# Side-chain swaps in a minibinder against bleomycin resistance protein

A tryptophan lies on a strand of the bacterial bleomycin resistance protein, among aromatic and charged neighbors. This patch and its nearby loops are the target of an 85-residue helical minibinder. All structures and binding outcomes here are computed predictions, with no experiment behind them.

Target sequence: MNLSPAIPILRIFSEEKAREFYLDFLGFACEWEHRFEEGMPLYMEIRRGELVIHLSEHHGDATPGSTIFVHLDDIDALHQELTAKEYAYARPGVDDLPWGRVMQVGDPFGNRIRFCQPPP

Starting binder sequence: RRLTIREEFELLVERNGGEEFRRRYERLARGGASTPDEIHAVLSATIAEMVAEMPLSYEDKLLALRRMFADMAKFIRRLRAVAAQ

Folding the sequences together gives this model.
Amino acid sequence: MNLSPAIPILRIFSEEKAREFYLDFLGFACEWEHRFEEGMPLYMEIRRGELVIHLSEHHGDATPGSTIFVHLDDIDALHQELTAKEYAYARPGVDDLPWGRVMQVGDPFGNRIRFCQPPP
Amino acid sequence: RRLTIREEFELLVERNGGEEFRRRYERLARGGASTPDEIHAVLSATIAEMVAEMPLSYEDKLLALRRMFADMAKFIRRLRAVAAQ
Repeated sequence: MNLSPAIPILRIFSEEKAREFYLDFLGFACEWEHRFEEGMPLYMEIRRGELVIHLSEHHGDATPGSTIFVHLDDIDALHQELTAKEYAYARPGVDDLPWGRVMQVGDPFGNRIRFCQPPP
Repeated sequence: RRLTIREEFELLVERNGGEEFRRRYERLARGGASTPDEIHAVLSATIAEMVAEMPLSYEDKLLALRRMFADMAKFIRRLRAVAAQ
């Protein structure tokens, strides 16, 4: 038996702000989205490379303030990309640590993504 | 052996309700669904319609949607990759 990689569910409170941060800033693509009816909570699957995240406006799906940890192979390329986009609410930096190079990005809802390029 | 797009579609149907899924898909596709974006829209509508009619709690409907949409997303990624060749 093999388990698939986990898909984190992150709590969001605004479709507009979530699209601005995850799609426009972080470069995720929306794979699908769903509302039961107009005005009902949004549920959305986003993807970038092999990283899949679910974003949910549904009460009870997730508590705000969740953090996910993600390895990547080129943190400087990502940092350059994000810096060039001039996102109004964040300018993340890269910290050099003994176990890797780390960049933390916070979304508008209190969630955080910690990107880490491990040492060679 | 890698499955063909047709075989992958048949697996999608079998995993997501069989003939009931197929009947809903075919009805919703009668206006035409030939491009990957059109097929994505019809599959999304099929899934949404099926789950809406299930006798499930709100939370269990969300679980069903997550699984069924994951199957669809995998199929659509394969379909888009083939169409780009």

Each candidate is made from, and compared with, the best design so far, called the template.

## F to I at position 69

Is the candidate with this helix 4 swap predicted to bind more tightly than the template? No, predicted binding is far weaker. The binder's F69 rests against the target's W32 and H34, whereas the I69 candidate cannot be placed reliably on the target. A shorter, branched side chain probably cannot replace a flat ring against these two aromatics. F69 stays.

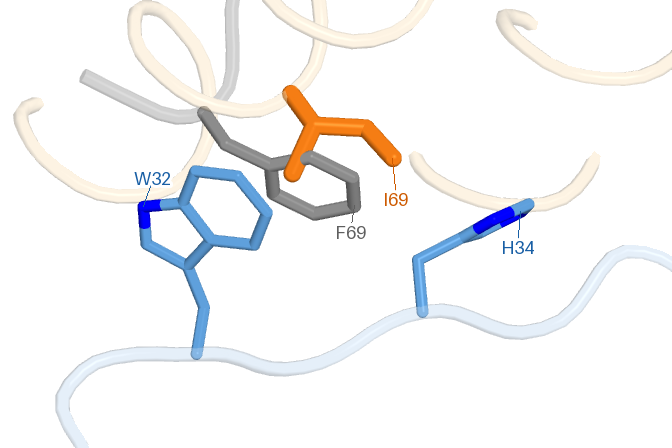
F to I at position 69, with the old side chain in gray, the new one in orange and the target's W32 and H34 in blue. Only one of the repeated predictions is pictured each time, with dashes for its possible hydrogen bonds; the discussion ignores those that don't recur across predictions.

## K to H at position 61

Does this helix 4 swap cost any predicted binding? Yes, some is lost. The binder's K61 lies against F36 in a target loop, and histidine leaves no trustworthy model of the complex. The long, flexible stem of lysine may follow that ring better than a compact imidazole can. The template keeps K61.

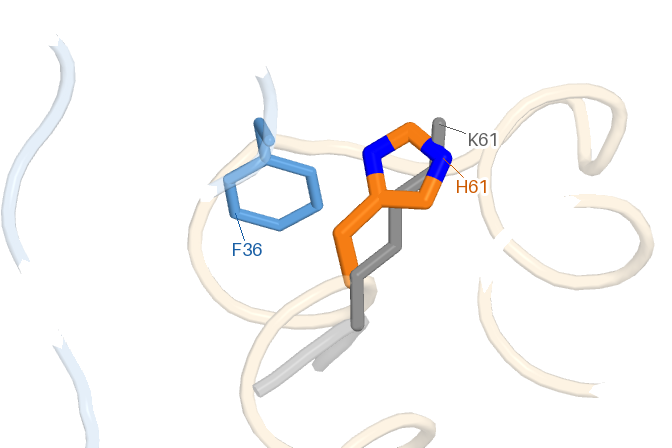
K to H at position 61, shown with the target's F36.

## A to V at position 48

Is this helix 3 swap expected to enhance or reduce affinity? It is expected to reduce it. The binder's A48 only grazes the target's H34. Valine may be too bulky here, or less comfortable in a helix, but the candidate's placement is too uncertain to tell. Alanine remains.

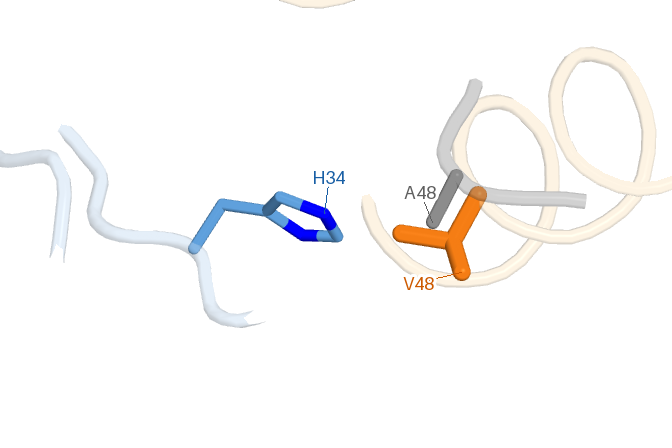
A to V at position 48, shown with the target's H34.

## R to G at position 77

Is the glycine candidate predicted to be a poorer binder than the template? Yes, a poorer one. On helix 4, the binder's R77 forms a salt bridge with the target's E31 and leans on the target's R47 despite their like charges. Glycine gives no dependable bound structure, plausibly because it removes those contacts and makes the helix more flexible. R77 is retained.

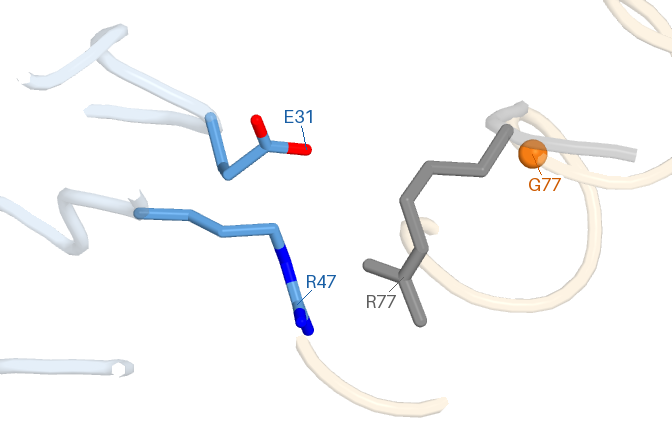
R to G at position 77, shown with the target's E31 and R47.

## R to I at position 66

With this helix 4 swap, is modelled binding tightened or loosened? Tightened, by the look of it. The binder's R66 packs against and hydrogen-bonds to the target's Y43, and forms a salt bridge with its D61. I66 gives up both polar links but touches the target's W32 as well as Y43, while the binder's L62 also gains contact with Y43. Nonpolar packing seems worth more between these rings than the lost bonds. This candidate becomes the template.

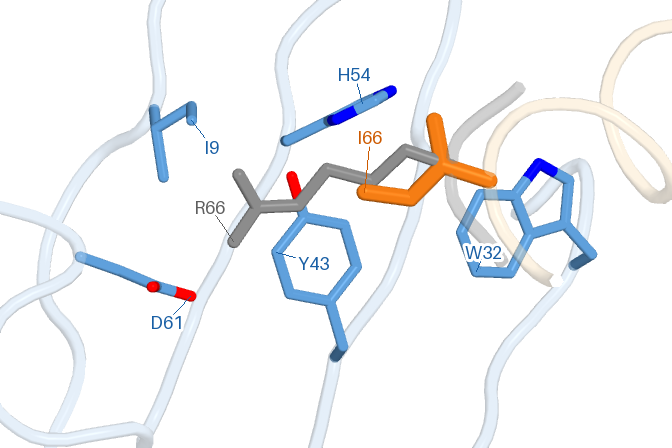
R to I at position 66, shown with the target's I9, W32, Y43, H54 and D61.

## L to A at position 65

Does the alanine candidate bind more tightly than the template in the prediction? Yes, more tightly. On helix 4, the binder's L65 meets the target's H34 and F36, while A65 keeps only H34. The contacts alone do not explain the gain, though a smaller side chain might let the helix settle more comfortably. A65 is carried forward.

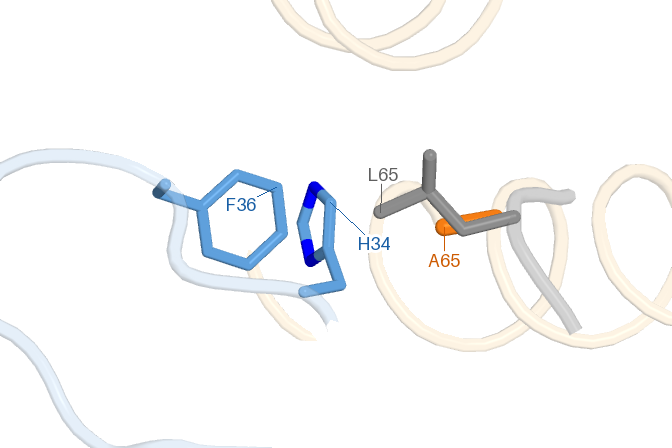
L to A at position 65, shown with the target's H34 and F36.

## L to F at position 62

Does this helix 4 swap cost anything in computed binding? Yes, a great deal. The binder's L62 nestles against the target's F36, Y43 and H58. F62 keeps these partners and reaches the target's D61 too, but the binder's Y58 stops packing against H58, and its I66 loses the target's W32. The larger ring appears to fit at its neighbors' expense, and the swap is dropped.

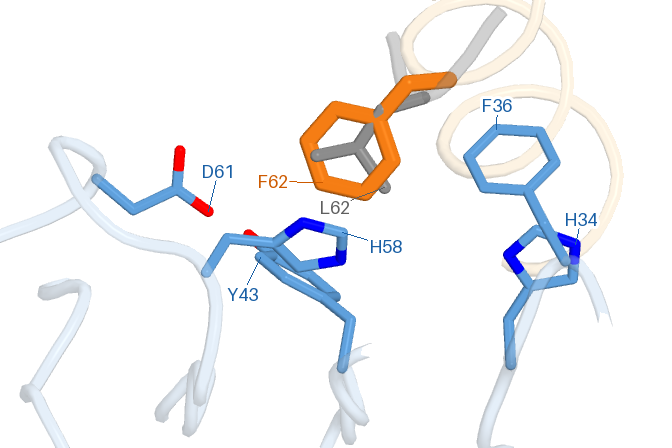
L to F at position 62, shown with the target's H34, F36, Y43, H58 and D61.

## Y to E at position 58

Should this helix 4 swap be expected to raise or lower affinity? It is expected to lower it. The binder's Y58 lies against the target loop residues F36, M40 and H58, with a hydrogen bond to H58. E58 merely brushes F36 and M40, which suggests that a small charged group is a poor substitute for the broad ring and its hydroxyl. Y58 stays.

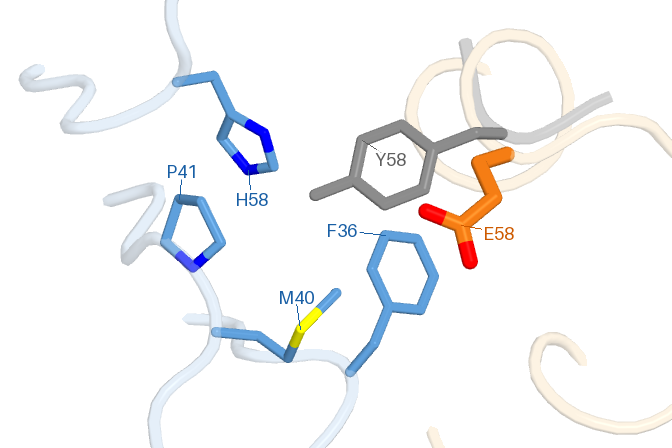
Y to E at position 58, shown with the target's F36, M40, P41 and H58.

## K to R at position 61 and F to Y at position 69

Is the candidate with both helix 4 swaps a poorer predicted binder than the template? No, it is a better one. The binder's R61 rests on the target's F36, as lysine does. Its Y69 preserves the ring contacts with the target's W32 and H34 and adds a hydrogen bond to H34. Elsewhere, the binder's V51 gains contact with F36, and its M72 with W32.

The new hydrogen bond is a plausible contributor, but the swaps arrive together, so neither can take the credit alone. Both enter the template.

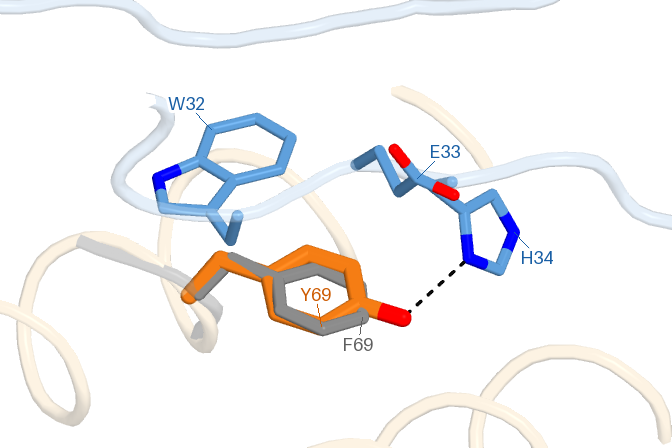
F to Y at position 69, shown with the target's W32, E33 and H34.

## A to M at position 48

Does methionine at this helix 3 position tighten or loosen predicted binding? It appears to loosen it. Where the binder's A48 hardly reaches the target's H34, M48 presses against both H34 and the target's F36. The added contact does not explain the loss, but since valine also fares worse, the position may simply suit a small residue. A48 is kept.

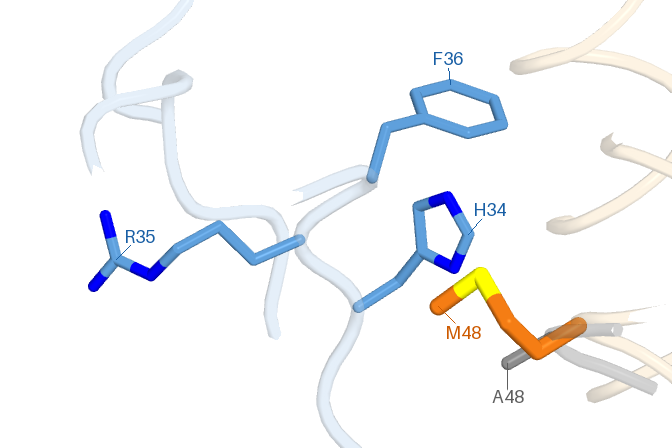
A to M at position 48, shown with the target's H34, R35 and F36.

## Y to H at position 69

Is the histidine candidate modelled to bind more tightly than the template? No, modelled binding is much weaker. Like Y69, the binder's H69 touches the target's W32 and H34 and hydrogen-bonds to H34, although the binder's R77 no longer packs against the target's R47. Such similar contacts hardly account for so large a drop. Taken with the isoleucine result, it suggests that a large six-membered ring matters here. Y69 remains.

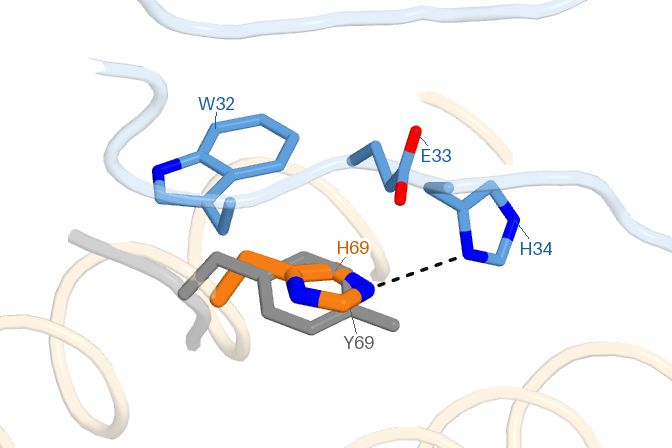
Y to H at position 69, shown with the target's W32, E33 and H34.

## L to S at position 62

Is there a predicted cost in binding for this swap? Yes, a large one. Of the target's F36, Y43 and H58, all touched by leucine, serine reaches only F36. The binder's I66 also loses the target's W32. A small polar side chain probably leaves the space among these rings underfilled. The template keeps L62.

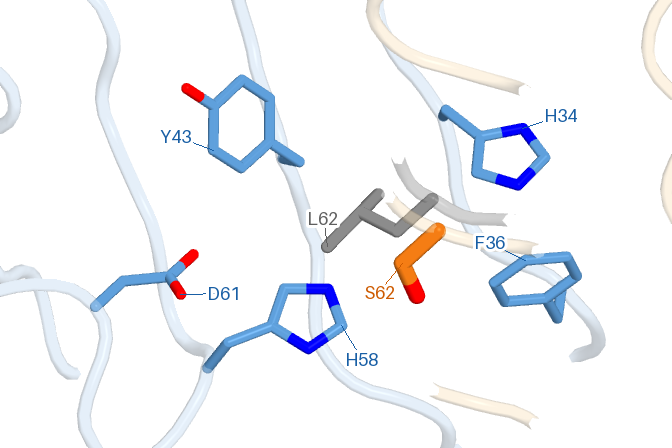
L to S at position 62, shown with the target's H34, F36, Y43, H58 and D61.

## A to H at position 73

Is this helix 4 swap expected to enhance or reduce affinity? It is expected to reduce it sharply. The binder's A73 sits just within reach of the target's E31, W32 and E45. With histidine, no reliable bound arrangement emerges, perhaps because there is too little room for a ring over these strands. The swap is discarded.

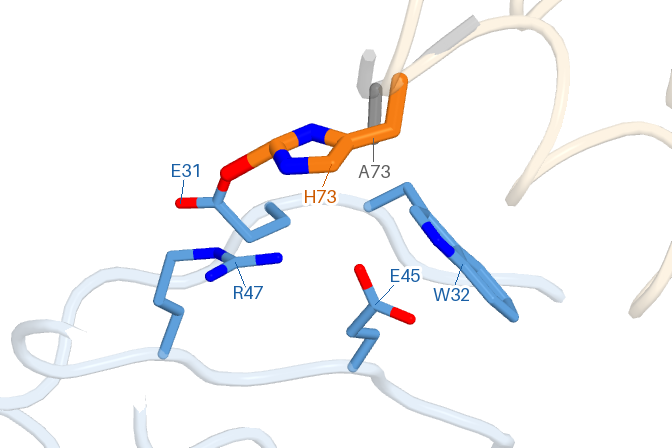
A to H at position 73, shown with the target's E31, W32, E45 and R47.

## R to K at position 77

Is the lysine candidate computed to be a poorer binder than the template? Yes, it is poorer. The binder's R77 pairs with the target's E31 and lies against its R47, whereas K77 makes no lasting contact with the target. Positive charge alone seems insufficient, and the reach and flat guanidinium group of arginine may be what count. R77 stays.

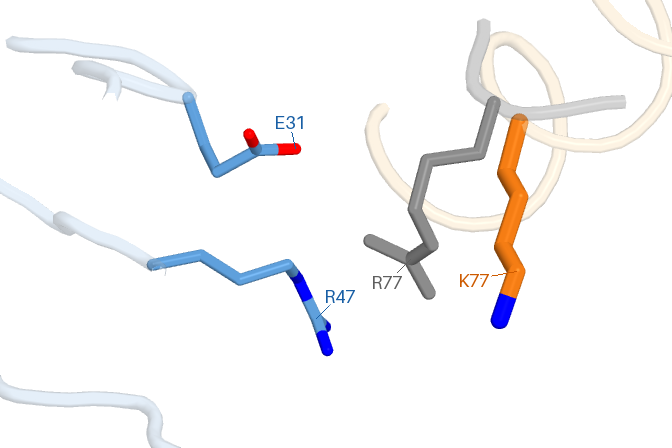
R to K at position 77, shown with the target's E31 and R47.

## A to R at position 70

With this helix 4 swap, is predicted binding tightened or loosened? Tightened, it seems. The binder's A70 only skims the target's W32, while R70 lies against that ring and forms a salt bridge with the target's E45. These gains apparently outweigh coming near the positive charge of the target's R47. R70 joins the template.

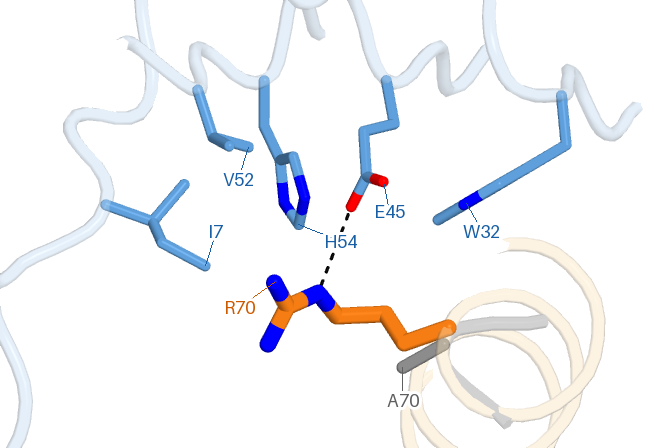
A to R at position 70, shown with the target's I7, W32, E45, V52 and H54.

## R to H at position 70

Is this candidate predicted to hold the target more tightly than the template does? No, predicted binding is weaker. The binder's H70 loses the salt bridge to the target's E45 and scarcely meets its W32. Shorter and mostly uncharged at neutral pH, histidine probably does neither of arginine's jobs. R70 is retained.

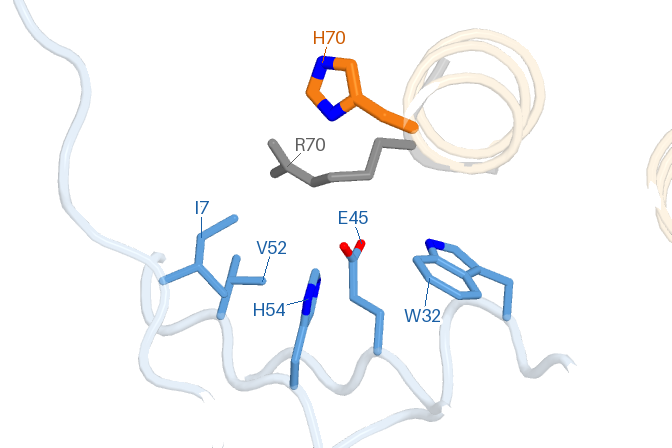
R to H at position 70, shown with the target's I7, W32, E45, V52 and H54.

## L to F at position 62, on the updated template

Now that the template carries R61, Y69 and R70, does this swap cost any modelled binding? Yes, binding is again lost, though the drop is smaller. Both leucine and phenylalanine touch the target's F36, Y43 and H58, so the contacts offer no explanation. Leucine's shape may simply fit better, and it stays.

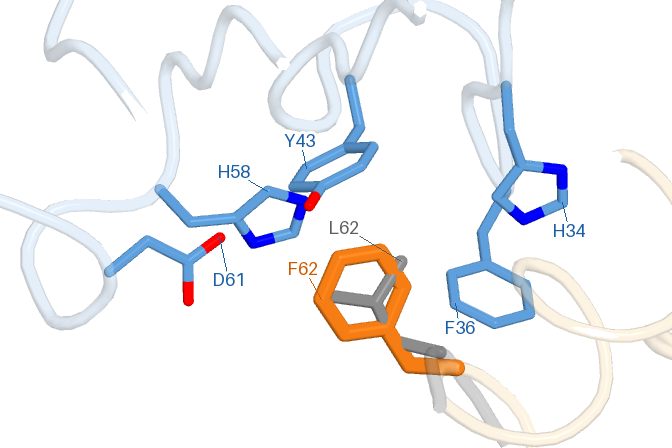
L to F at position 62, shown with the target's H34, F36, Y43, H58 and D61.

## R to K at position 61 and A to L at position 73

Are these helix 4 swaps together expected to raise or lower affinity? They are expected to lower it. The binder's K61 keeps arginine's contact with the target's F36. Its L73 presses on the target's E31, in place of alanine's faint contacts with E31, W32 and E45. A bulky nonpolar group beside a carboxylate may be unfavorable, and crowding would fit the histidine result at 73, but neither swap is isolated here. Neither is kept.

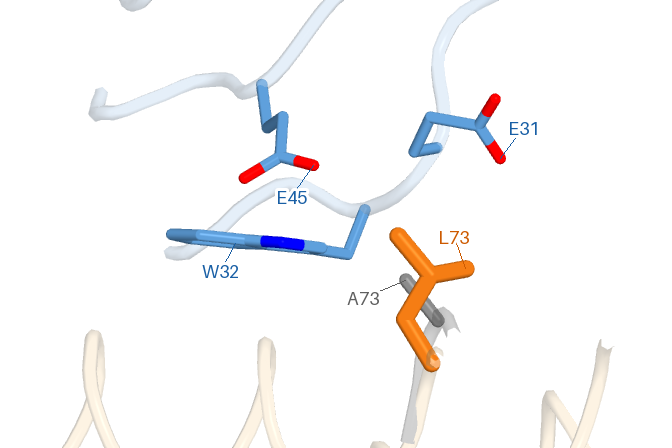
A to L at position 73, shown with the target's E31, W32 and E45.

## The swaps taken together

The best design overall carries K to R at position 61, L to A at position 65, R to I at position 66, F to Y at position 69 and A to R at position 70. Its predicted binding is far better than that of the start, and its interface is modelled with confidence.

Final binder sequence: RRLTIREEFELLVERNGGEEFRRRYERLARGGASTPDEIHAVLSATIAEMVAEMPLSYEDRLLAAIRMYRDMAKFIRRLRAVAAQ

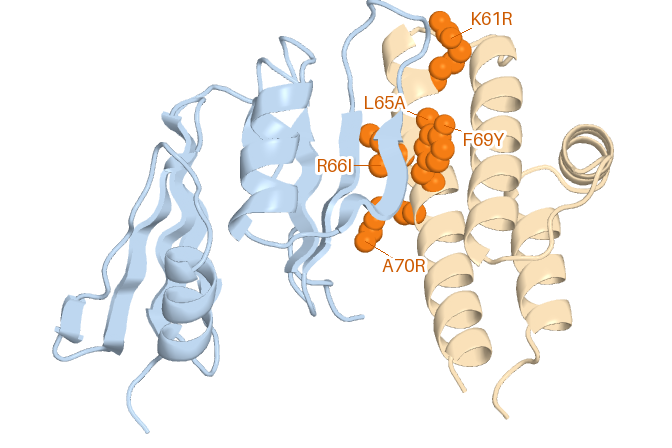
The whole final complex, with the target in pale blue, the binder in pale orange and the side chains that differ from the start as orange spheres.

## What does this target want from a binder?

The predictions favor a helix that covers the target's W32, H34, F36, Y43 and H58 with closely fitted side chains. On the binder, that means tyrosines at 58 and 69, each combining ring packing with a hydrogen bond to a target histidine, and medium-sized nonpolar residues between them: leucine at 62 and isoleucine at 66. A long side chain at 61, arginine in the best design, lies against the target's F36.

Arginine is favored at binder positions 70 and 77, where it both packs and reaches the target's E45 and E31, respectively. The binder's H40, V51 and M72 add modelled contacts with the target's E31 backbone, F36 and W32, in that order, though no swap tests them.

The predictions favor alanine at binder positions 48, 65 and 73 over the bulkier residues tried. They also argue against glutamate at 58, phenylalanine or serine at 62, isoleucine at 69, histidine at 61, 69 or 70, and glycine or lysine at 77.